# Side-chain replacements in an antibody Fv against OBody AM3L15

The target was OBody AM3L15, from Pyrobaculum aerophilum.

Target sequence: VSPKKTHWTAEITPNLHGSEVVVAGWVAHLGDYGRVKIVKVSDREGGAAVPVYLERGKTPDHLFKVFAELSREDVVVIKGIVEAGWPVALDTGVEIFPSEIWILNKAKPLPID

Starting Fv, numbered sequentially along each chain: VH: EVQLVESGGGLVQPGGSLRLSCAASGFTSLRYAIHWVRQAPGKGLEWVGWILEFEGKTDYADSVKGRFTISADTSKNTAYLQMNSLRAEDTAVYYCARGEGLRFYWGQGTLVTVSS VL: DIQMTQSPSSLSASVGDRVTITCRASQDINIRLAWYQQKPGKAPKLLIYSATRLESGVPSRFSGSGSGTDFTLTISSLQPEDFATYYCQQYYSTPLTFGQGTKVEIK

The predicted pose of the binder on its target:
């Protein structure tokens, strides 16, 4: 059973650094850079997506298998720790390091032109 | 123990080139950018540029754009600053700096002197 | 580019004084502002990040305030080891920019 949501994505702010949170929404973006993988989660149209970072050697290994099954628009629940230190890409200033990723609903594959 | 060590500074003539190294140790994450910051003698701090290694992204201050190149070698945990077409105003102590968690770490600096 | 303007450029103060340094950004940078202390011959030391948050190991007499464009570093009771140059720095967007510095000297 997936954990209950604790925060909307807009509530993930620097004051939560070090706190465990659960967010729920859809996959707005996936990035795969080898040892670092990124999932951005959104729970509102037009709102900022929260970046979730998977890193080899820090993130539980089984979550990389879950990442491999993700597609844009999948519905997910993610539990993790908020980190609000120096930003990786100078965009949101906060990120989540996950301990659990649940896929609640698979989106249909997007048409290819 | 977290540590950043710059090396490669020295005396070089105007128009010359020099490569600085920033050796990193004790860091547990690959996702933080490595920055270069310089300080001319008796002057304030000036950001030179950064590299975000895992994405291959770099950016530079206008004052060095086109002349300086930042790169990294993950196998050696080392970032580099290649400085070409050096000018007298590039004379400075060059620092590398990097975040990890809430901390932002600086090296000891390496002096570059551009003089005839 | 985001310009950072510090005030004053220098000040003289005695041990025990309350010291206030201001920093103004040329555009809204939210809370992405850091304060550094630098002593002669040493690398800068981070004091404050996210405008108000104290870096680990920094004495509580240091505090930061502000958001948007106007920021303040306060030393509530100046100590002998606090005579140094202080810099603000925005990390909202590249190029990252520093204020010109404020030298705090013994009166």
């Amino acid at each position: 059973v997936s954990p209950k949501k604790t925060h909307w994505t807009a509530e993930i702010t620097p004051n939560l650094h070090g706190s465990e949170v659960v967010v729920a929404g859809w996959v707005a973006h996936l990035g795969d850079y080898g040892r670092v993988k990124i999932v951005k989660v959104s729970d509102r149209e037009g709102g900022a997506a929260v970046p979730v970072y998977l890193e080899r050697g820090k993130t539980p290994d089984h979550l990389f298998k879950v990442f491999a099954e993700l597609s844009r628009e999948d519905v997910v629940v993610i539990k993790g720790i908020v980190e609000a230190g120096w930003p990786v890409a100078l965009d949101t200033g906060v990120e989540i390091f996950p301990s659990e990723i649940w896929i609640l609903n698979k989106a249909k594959p997007l048409p290819i032109d | 123990e977290v540590q950043l060590v710059e090396s490669g500074g020295g005396l070089v003539q105007p128009g010359g080139s020099l490569r600085l190294s920033c050796a990193a140790s004790g860091f547990t994450s690959l996702r933080y950018a490595i920055h270069w910051v310089r300080q001319a003698p008796g002057k304030g701090l000036e950001w030179v540029g950064w590299i975000l290694e895992f994405e291959g992204k770099t950016d530079y201050a206008d004052s060095v754009k086109g002349r300086f190149t930042i790169s990294a070698d993950t196998s050696k945990n080392t970032a580099y600053l290649q400085m070409n077409s050096l000018r007298a105003e590039d004379t400075a102590v060059y620092y590398c700096a990097r975040g990890e968690g809430l901390r932002f770490y600086w090296g000891q600096g390496t002096l570059v002197t551009v003089s005839s | 580019d985001i310009q950072m303007t510090q005030s004053p450029s220098s000040l003289s103060a005695s041990v025990g004084d309350r010291v206030t340094i201001t920093c103004r950004a040329s555009q809204d940078i939210n809370i992405r502002l850091a304060w550094y202390q630098q002593k002669p011959g040493k690398a800068p030391k981070l004091l404050i990040y996210s405008a108000t948050r104290l870096e680990s190991g920094v004495p509580s007499r240091f505090s930061g305030s502000g958001s948007g464009t106007d920021f303040t570093l306060t030393i509530s009771s100046l100590q002998p080891e606090d005579f140094a140059t202080y810099y603000c720095q925005q990390y909202y967007s590249t190029p990252l920019t520093f204020g010109q510095g404020t030298k705090v000297e013994i009166k």

Every structure and outcome here was computed, and none was measured.

## Step 1

VH S29R replaced a CDR-H1 serine hydrogen-bonded to target Glu55, and VL Y92L a CDR-L3 tyrosine that grazed target Leu90. The variant's predicted engagement with the target faded. No reliable pose emerged to explain why, and the starting design remained the parent sequence.

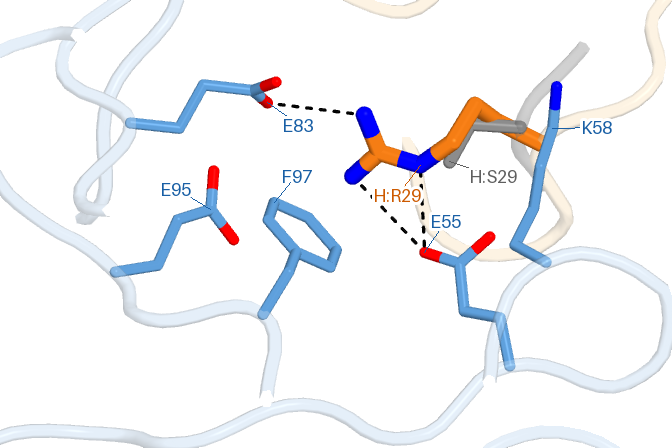
VH S29R, with the old side chain gray, the new one orange, and target residues including Glu55, Lys58 and Glu83 blue. Here and below, any dashes link polar atoms that lie close in one sampled model; the text follows the consensus of the predictions, so the two can differ.

## Step 2

VH R31Y changed an arginine that lay against target Tyr53 and Phe97 and formed salt bridges with Glu83 and Glu95. Alongside came VH L102M, whose CDR-H3 leucine touched target His17, and VL Y49I, at a framework position without stable contact.

These replacements compromised predicted affinity and were dropped. Lost charge pairing may have contributed, but the pose was too uncertain to tell.

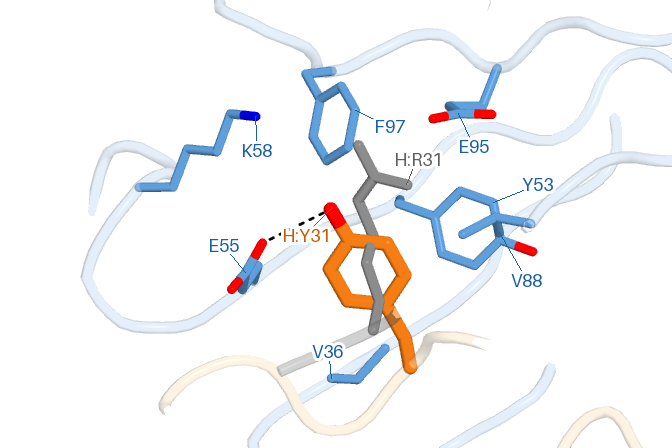
VH R31Y with target Tyr53, Glu95 and Phe97.

## Step 3

VH E55I removed a CDR-H2 glutamate that packed against and hydrogen-bonded to target Tyr33. VH G99M altered a glycine with no lasting contact, and VH L102R the leucine beside target His17.

When these were modeled, the complex was destabilized, so the parent sequence stayed. Isoleucine cannot make glutamate's hydrogen bond, though no dependable pose supported that explanation.

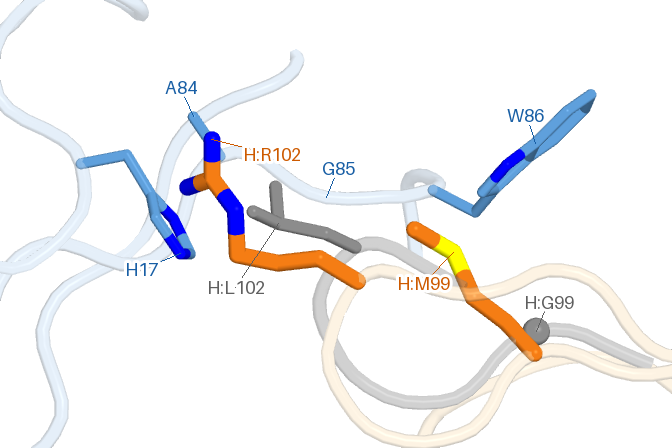
VH L102R and G99M, overlaid on the parent's pose, with target His17, Ala84, Gly85 and Trp86.

## Step 4

VH S29R, at the serine bonded to target Glu55, was paired with VH W50Y, at a CDR-H2 tryptophan resting on target Leu90. This form was predicted to perform on a par with the parent sequence and was not kept.

VH Arg29 formed salt bridges with target Glu55, Glu83 and Glu95 and touched Phe97, while VH Tyr50 held no contact. VH Arg31 gained a hydrogen bond to target Tyr53 but lost its bridge to Glu83, and CDR-H2 loosened at target Tyr33 and Ile38. Gains and losses may have canceled.

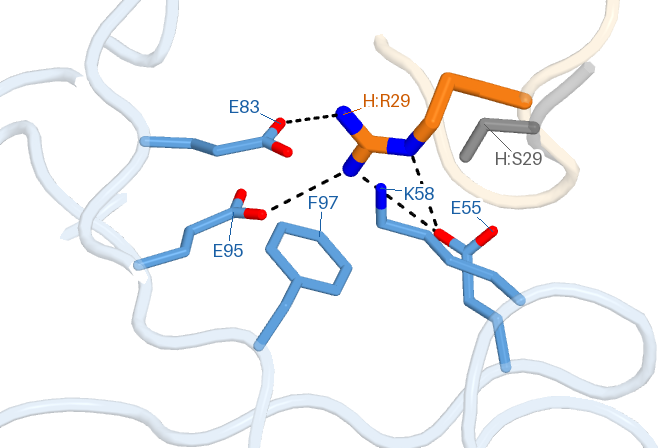
VH S29R with target Glu55, Glu83, Glu95 and Phe97.

## Step 5

VH R31F put an aromatic ring in place of the arginine bridging target Glu83 and Glu95. VL R32E reversed the charge of a CDR-L1 residue lying against target Gly93.

Predicted engagement fell sharply, and both were discarded. No trustworthy pose was found, but removing two positive charges and adding a negative one may have suited this acidic patch poorly.

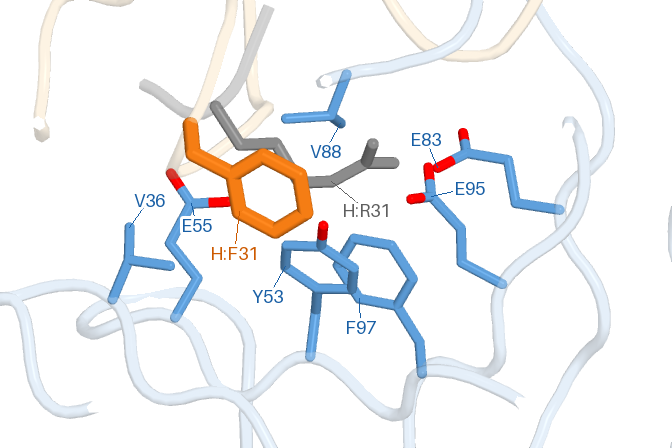
VH R31F, overlaid on the parent's pose, with target Tyr53, Glu83, Glu95 and Phe97.

## Step 6

VH L52F enlarged a CDR-H2 leucine packed against target Val88, and VH E55Q neutralized the glutamate bonded to target Tyr33. The pair severely compromised predicted affinity and was set aside. The ring may have fitted poorly, but without a settled pose the cause remained open.

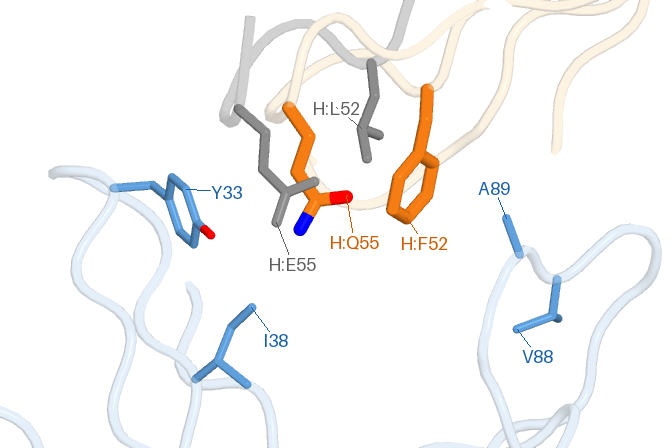
VH E55Q and L52F with target Tyr33, Ile38, Val88 and Ala89.

## Step 7

VH L52I reshaped the leucine on target Val88, VH G99Q added a side chain where there was no stable contact, and VL Y92L replaced the tyrosine skimming target Leu90. When these were modeled, the complex was stabilized, and the variant became the parent sequence.

The pose shifted, and the new residues touched the target only lightly: VH Ile52 at Trp86, VH Gln99 at Gly85 and Pro87, and VL Leu92 at Val88. Target Trp86 left VH Phe104 and VL Ala34 and met VH Arg31, while VL Ile31 lost target Pro14. The gain may have come from this reseating, and no single replacement could be credited.

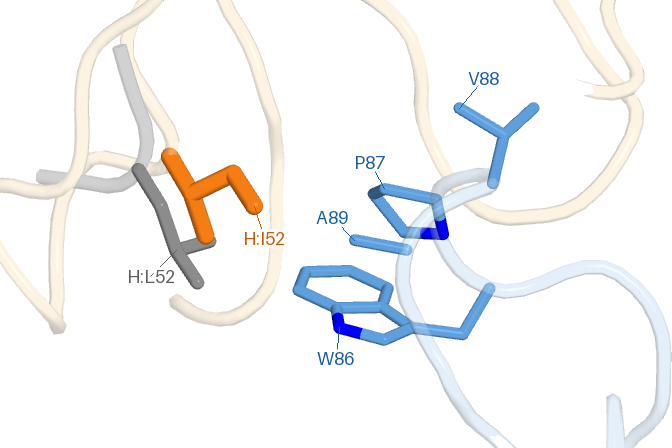
VH L52I with target Trp86, Pro87, Val88 and Ala89.

## Step 8

VH L30I changed a CDR-H1 leucine that packed against target Arg35, Glu55 and Arg56, its backbone hydrogen-bonded to Glu55. VL T94R changed a threonine that brushed target Val88. This form was predicted to perform worse than the parent sequence and was dropped.

VH Ile30 touched target Arg35 and Val36 but lost Glu55 and Arg56, while VL Arg94 found no partner and packing around target Trp86 rearranged. Branching next to the backbone may have fitted less well than leucine's shape.

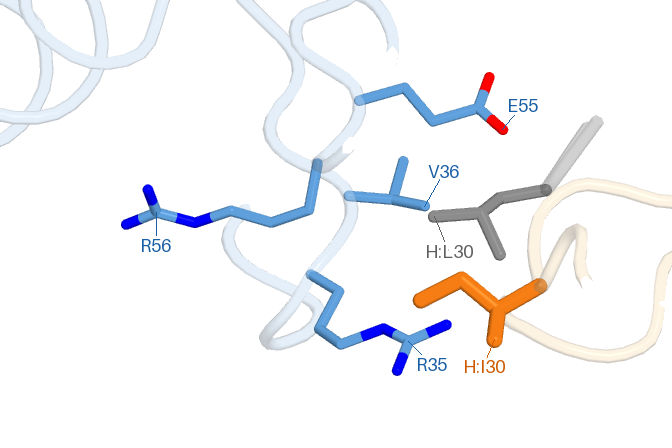
VH L30I with target Arg35, Val36, Glu55 and Arg56.

## Step 9

VH L30T altered the same leucine, against target Arg35, Glu55 and Arg56, and VH L102I a leucine now resting on target Gly85. Predicted engagement weakened greatly, so neither was kept. Threonine branches like isoleucine and offers less nonpolar surface, a plausible handicap that the uncertain pose could not confirm.

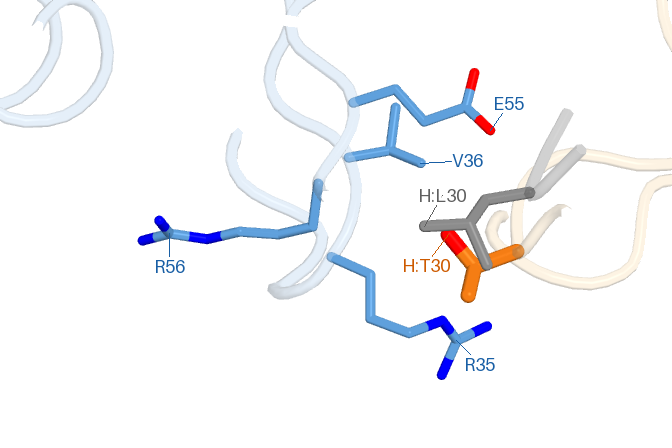
VH L30T with target Arg35, Val36, Glu55 and Arg56.

## Step 10

VH R31I replaced an arginine that now touched target Val36, Tyr53 and Trp86 and bridged Glu55, Glu83 and Glu95. VH W50Y replaced the tryptophan now against target Pro87 and Val88. Together they boosted predicted affinity and entered the parent sequence.

VH Ile31 packed against target Val36, Tyr53, Glu55 and Phe97, and VH Tyr50 made no lasting contact. A compact aliphatic group may have suited this largely hydrophobic strand surface better than arginine, which is costly to strip of water, or the bulky rings tried earlier.

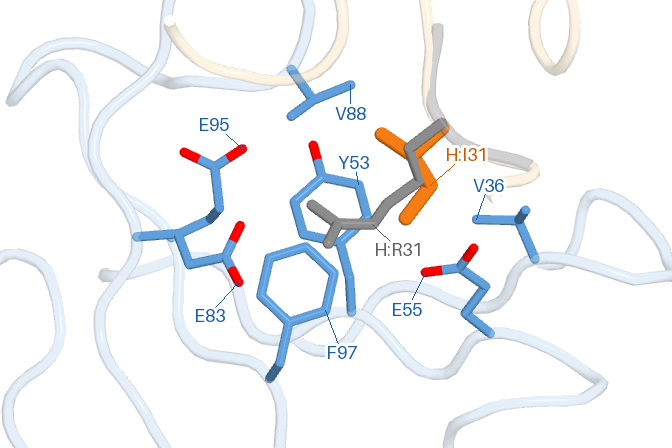
VH R31I with target Val36, Tyr53, Glu55 and Phe97.

## Step 11

VH S29R again replaced the serine bonded to target Glu55, this time with VH L102S, at the leucine against target Ala84 and Gly85. The modeled complex was essentially unaffected, and the parent sequence stayed.

VH Ser102 hydrogen-bonded to the backbone of target Ala84. VH Arg29 bridged target Glu55 but lay close to Lys58, whose like charge may have offset any benefit. VH Phe54 also lost contact with target Tyr53.

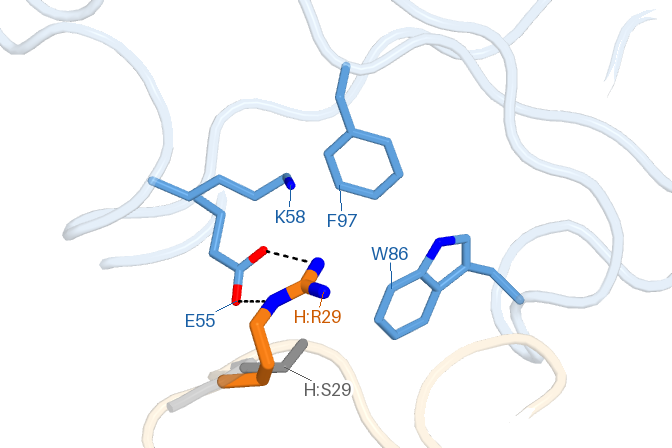
VH S29R with target Glu55, Lys58, Trp86 and Phe97.

## Step 12

VH I31R restored arginine where isoleucine touched target Val36, Tyr53, Glu55 and Phe97. VH Y50W and VL E55Q changed residues without stable contacts. This form was predicted to perform worse than the parent sequence and was discarded.

VH Arg31 bridged target Glu55 and Glu95 but missed Phe97, and VH Leu30 lost target Val36. VH Trp50 touched target Ala89, and VL Gln55 stayed unengaged. As in step 10, close packing seemed to outweigh charge pairing, though position 31 was never changed alone.

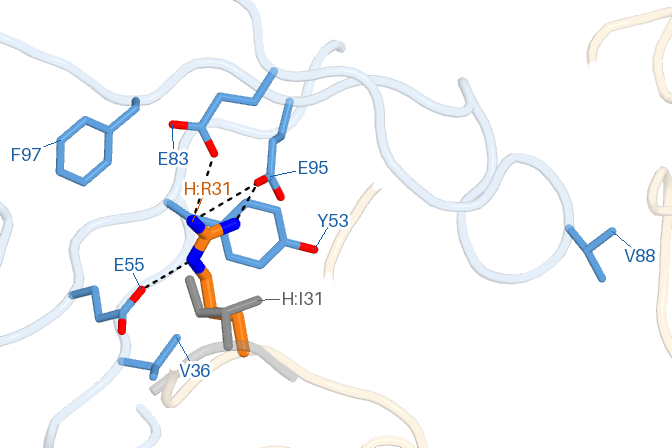
VH I31R with target Val36, Tyr53, Glu55, Glu95 and Phe97.

## Step 13

VH F54Y added a hydroxyl to a CDR-H2 ring lying against target Tyr33, Val36, Ile38 and Tyr53. VH Y50F removed one from a residue without steady contact, and VL Y91L replaced a tyrosine on target Trp86. Predicted engagement held steady, and the variant was not adopted.

VH Tyr54 kept its packing and hydrogen-bonded to target Tyr53, and VH Phe50 reached target Val88. VL Leu91 lost target Trp86, perhaps balancing those gains.

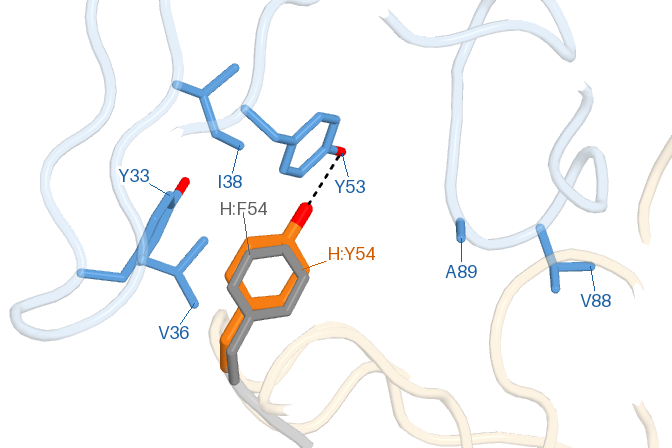
VH F54Y with target Tyr33, Val36, Ile38 and Tyr53.

## Step 14

VH L102S replaced the leucine against target Ala84 and Gly85, and VL R32L an arginine hydrogen-bonded to the backbone of target Gly93. The pair boosted predicted affinity and joined the parent sequence.

VH Ser102 bonded to the backbone of target Ala84 through both side chain and main chain, while VL Leu32 packed against target Pro14 and Ala84. VH Gln99 bonded to the backbone of target Gly85, VH Ile52 met target Val88, and VL Asn30 met target Pro14. Since VH L102S brought no net gain in step 11, the benefit may have required the nonpolar leucine beside it.

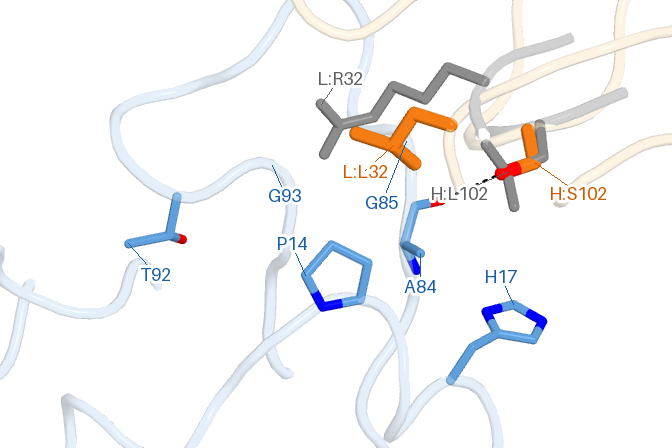
VL R32L and VH L102S with target Pro14, Ala84, Gly85 and Gly93.

## Step 15

VH G101D changed a CDR-H3 glycine that skimmed target Ala84, Gly85 and Trp86, and VL L32K the leucine on target Pro14 and Ala84. When these were modeled, the complex was destabilized, so both were dropped.

VH Asp101 bonded to the backbone of target Gly85 and Trp86 but sat near the like-charged Glu83 and Glu95. VL Lys32 traded its packing for bonds to the backbone of target Gly85 and Gly93, and VL Tyr91 lost target Gly85. Repulsion and lost nonpolar contact probably outweighed the new bonds.

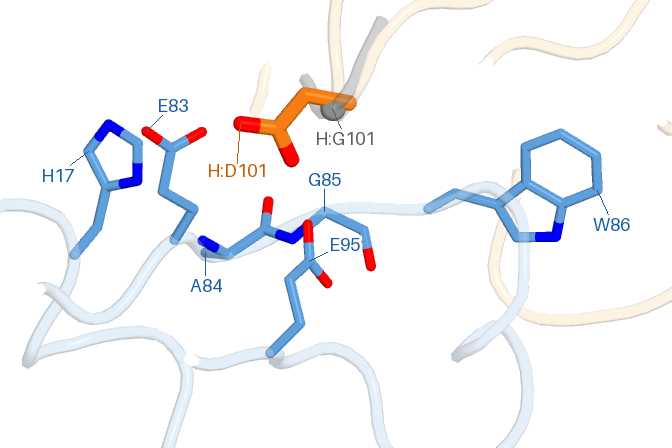
VH G101D with target Glu83, Gly85, Trp86 and Glu95.

## Step 16

VH I52F enlarged the isoleucine on target Pro87 and Val88, and VH G101A added a methyl to the glycine beside target Ala84, Gly85 and Trp86. This form was predicted to perform worse than the parent sequence and was not kept.

VH Phe52 retained both contacts, and VH Ala101 touched target Glu83 and Trp86. VH Phe54 gained a backbone bond to target Tyr33 but lost Ile38, VH Glu55 moved from target Tyr33 to Ile38 and Lys40, and VH Leu30 lost target Arg56. Added bulk may have displaced well-seated neighbors.

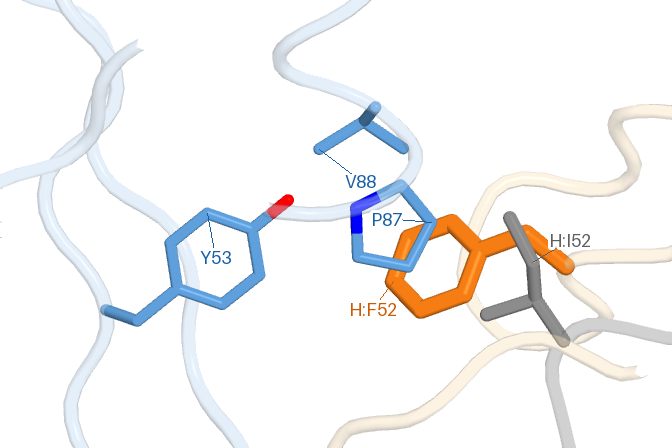
VH I52F with target Tyr53, Pro87 and Val88.

## What the predictions favor

The best design came from step 14 and carried VH R31I, W50Y, L52I, G99Q and L102S with VL R32L and Y92L. It was predicted to bind far better than the start, with a confidently modeled interface.

Final sequence: VH: EVQLVESGGGLVQPGGSLRLSCAASGFTSLIYAIHWVRQAPGKGLEWVGYIIEFEGKTDYADSVKGRFTISADTSKNTAYLQMNSLRAEDTAVYYCARQEGSRFYWGQGTLVTVSS VL: DIQMTQSPSSLSASVGDRVTITCRASQDINILLAWYQQKPGKAPKLLIYSATRLESGVPSRFSGSGSGTDFTLTISSLQPEDFATYYCQQYLSTPLTFGQGTKVEIK

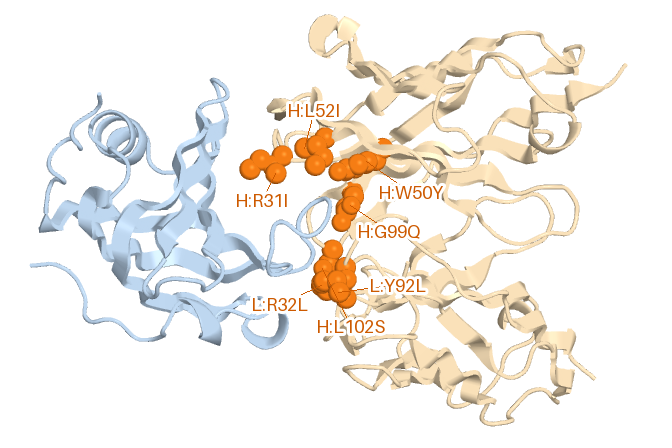
The final complex, with the target pale blue, the binder pale orange and the changed side chains as orange spheres.

On the target's strand surface, the predictions favored nonpolar packing: VH Leu30 against Arg35, Val36, Glu55 and Arg56; VH Ile31 against Val36, Tyr53 and Phe97; and an aromatic VH 54 against Tyr33, Val36 and Ile38. Target Tyr33 also met VH Glu55.

Along target Ala84 to Val88, they favored VH Gln99 and Ser102 for bonding to the backbone, a glycine at VH 101, and aliphatic VH Ile52 on Pro87 and Val88. VL Leu32 suited the nonpolar pair of target Pro14 and Ala84.

Replacements were always combined, so the cautions are inferences. The predictions disfavored isoleucine or threonine at VH 30, aromatic rings at VH 31 or 52, charge at VL 32, and an acidic group near target Glu83 and Glu95. Extra salt bridges from arginine at VH 29 or 31 brought no net predicted gain.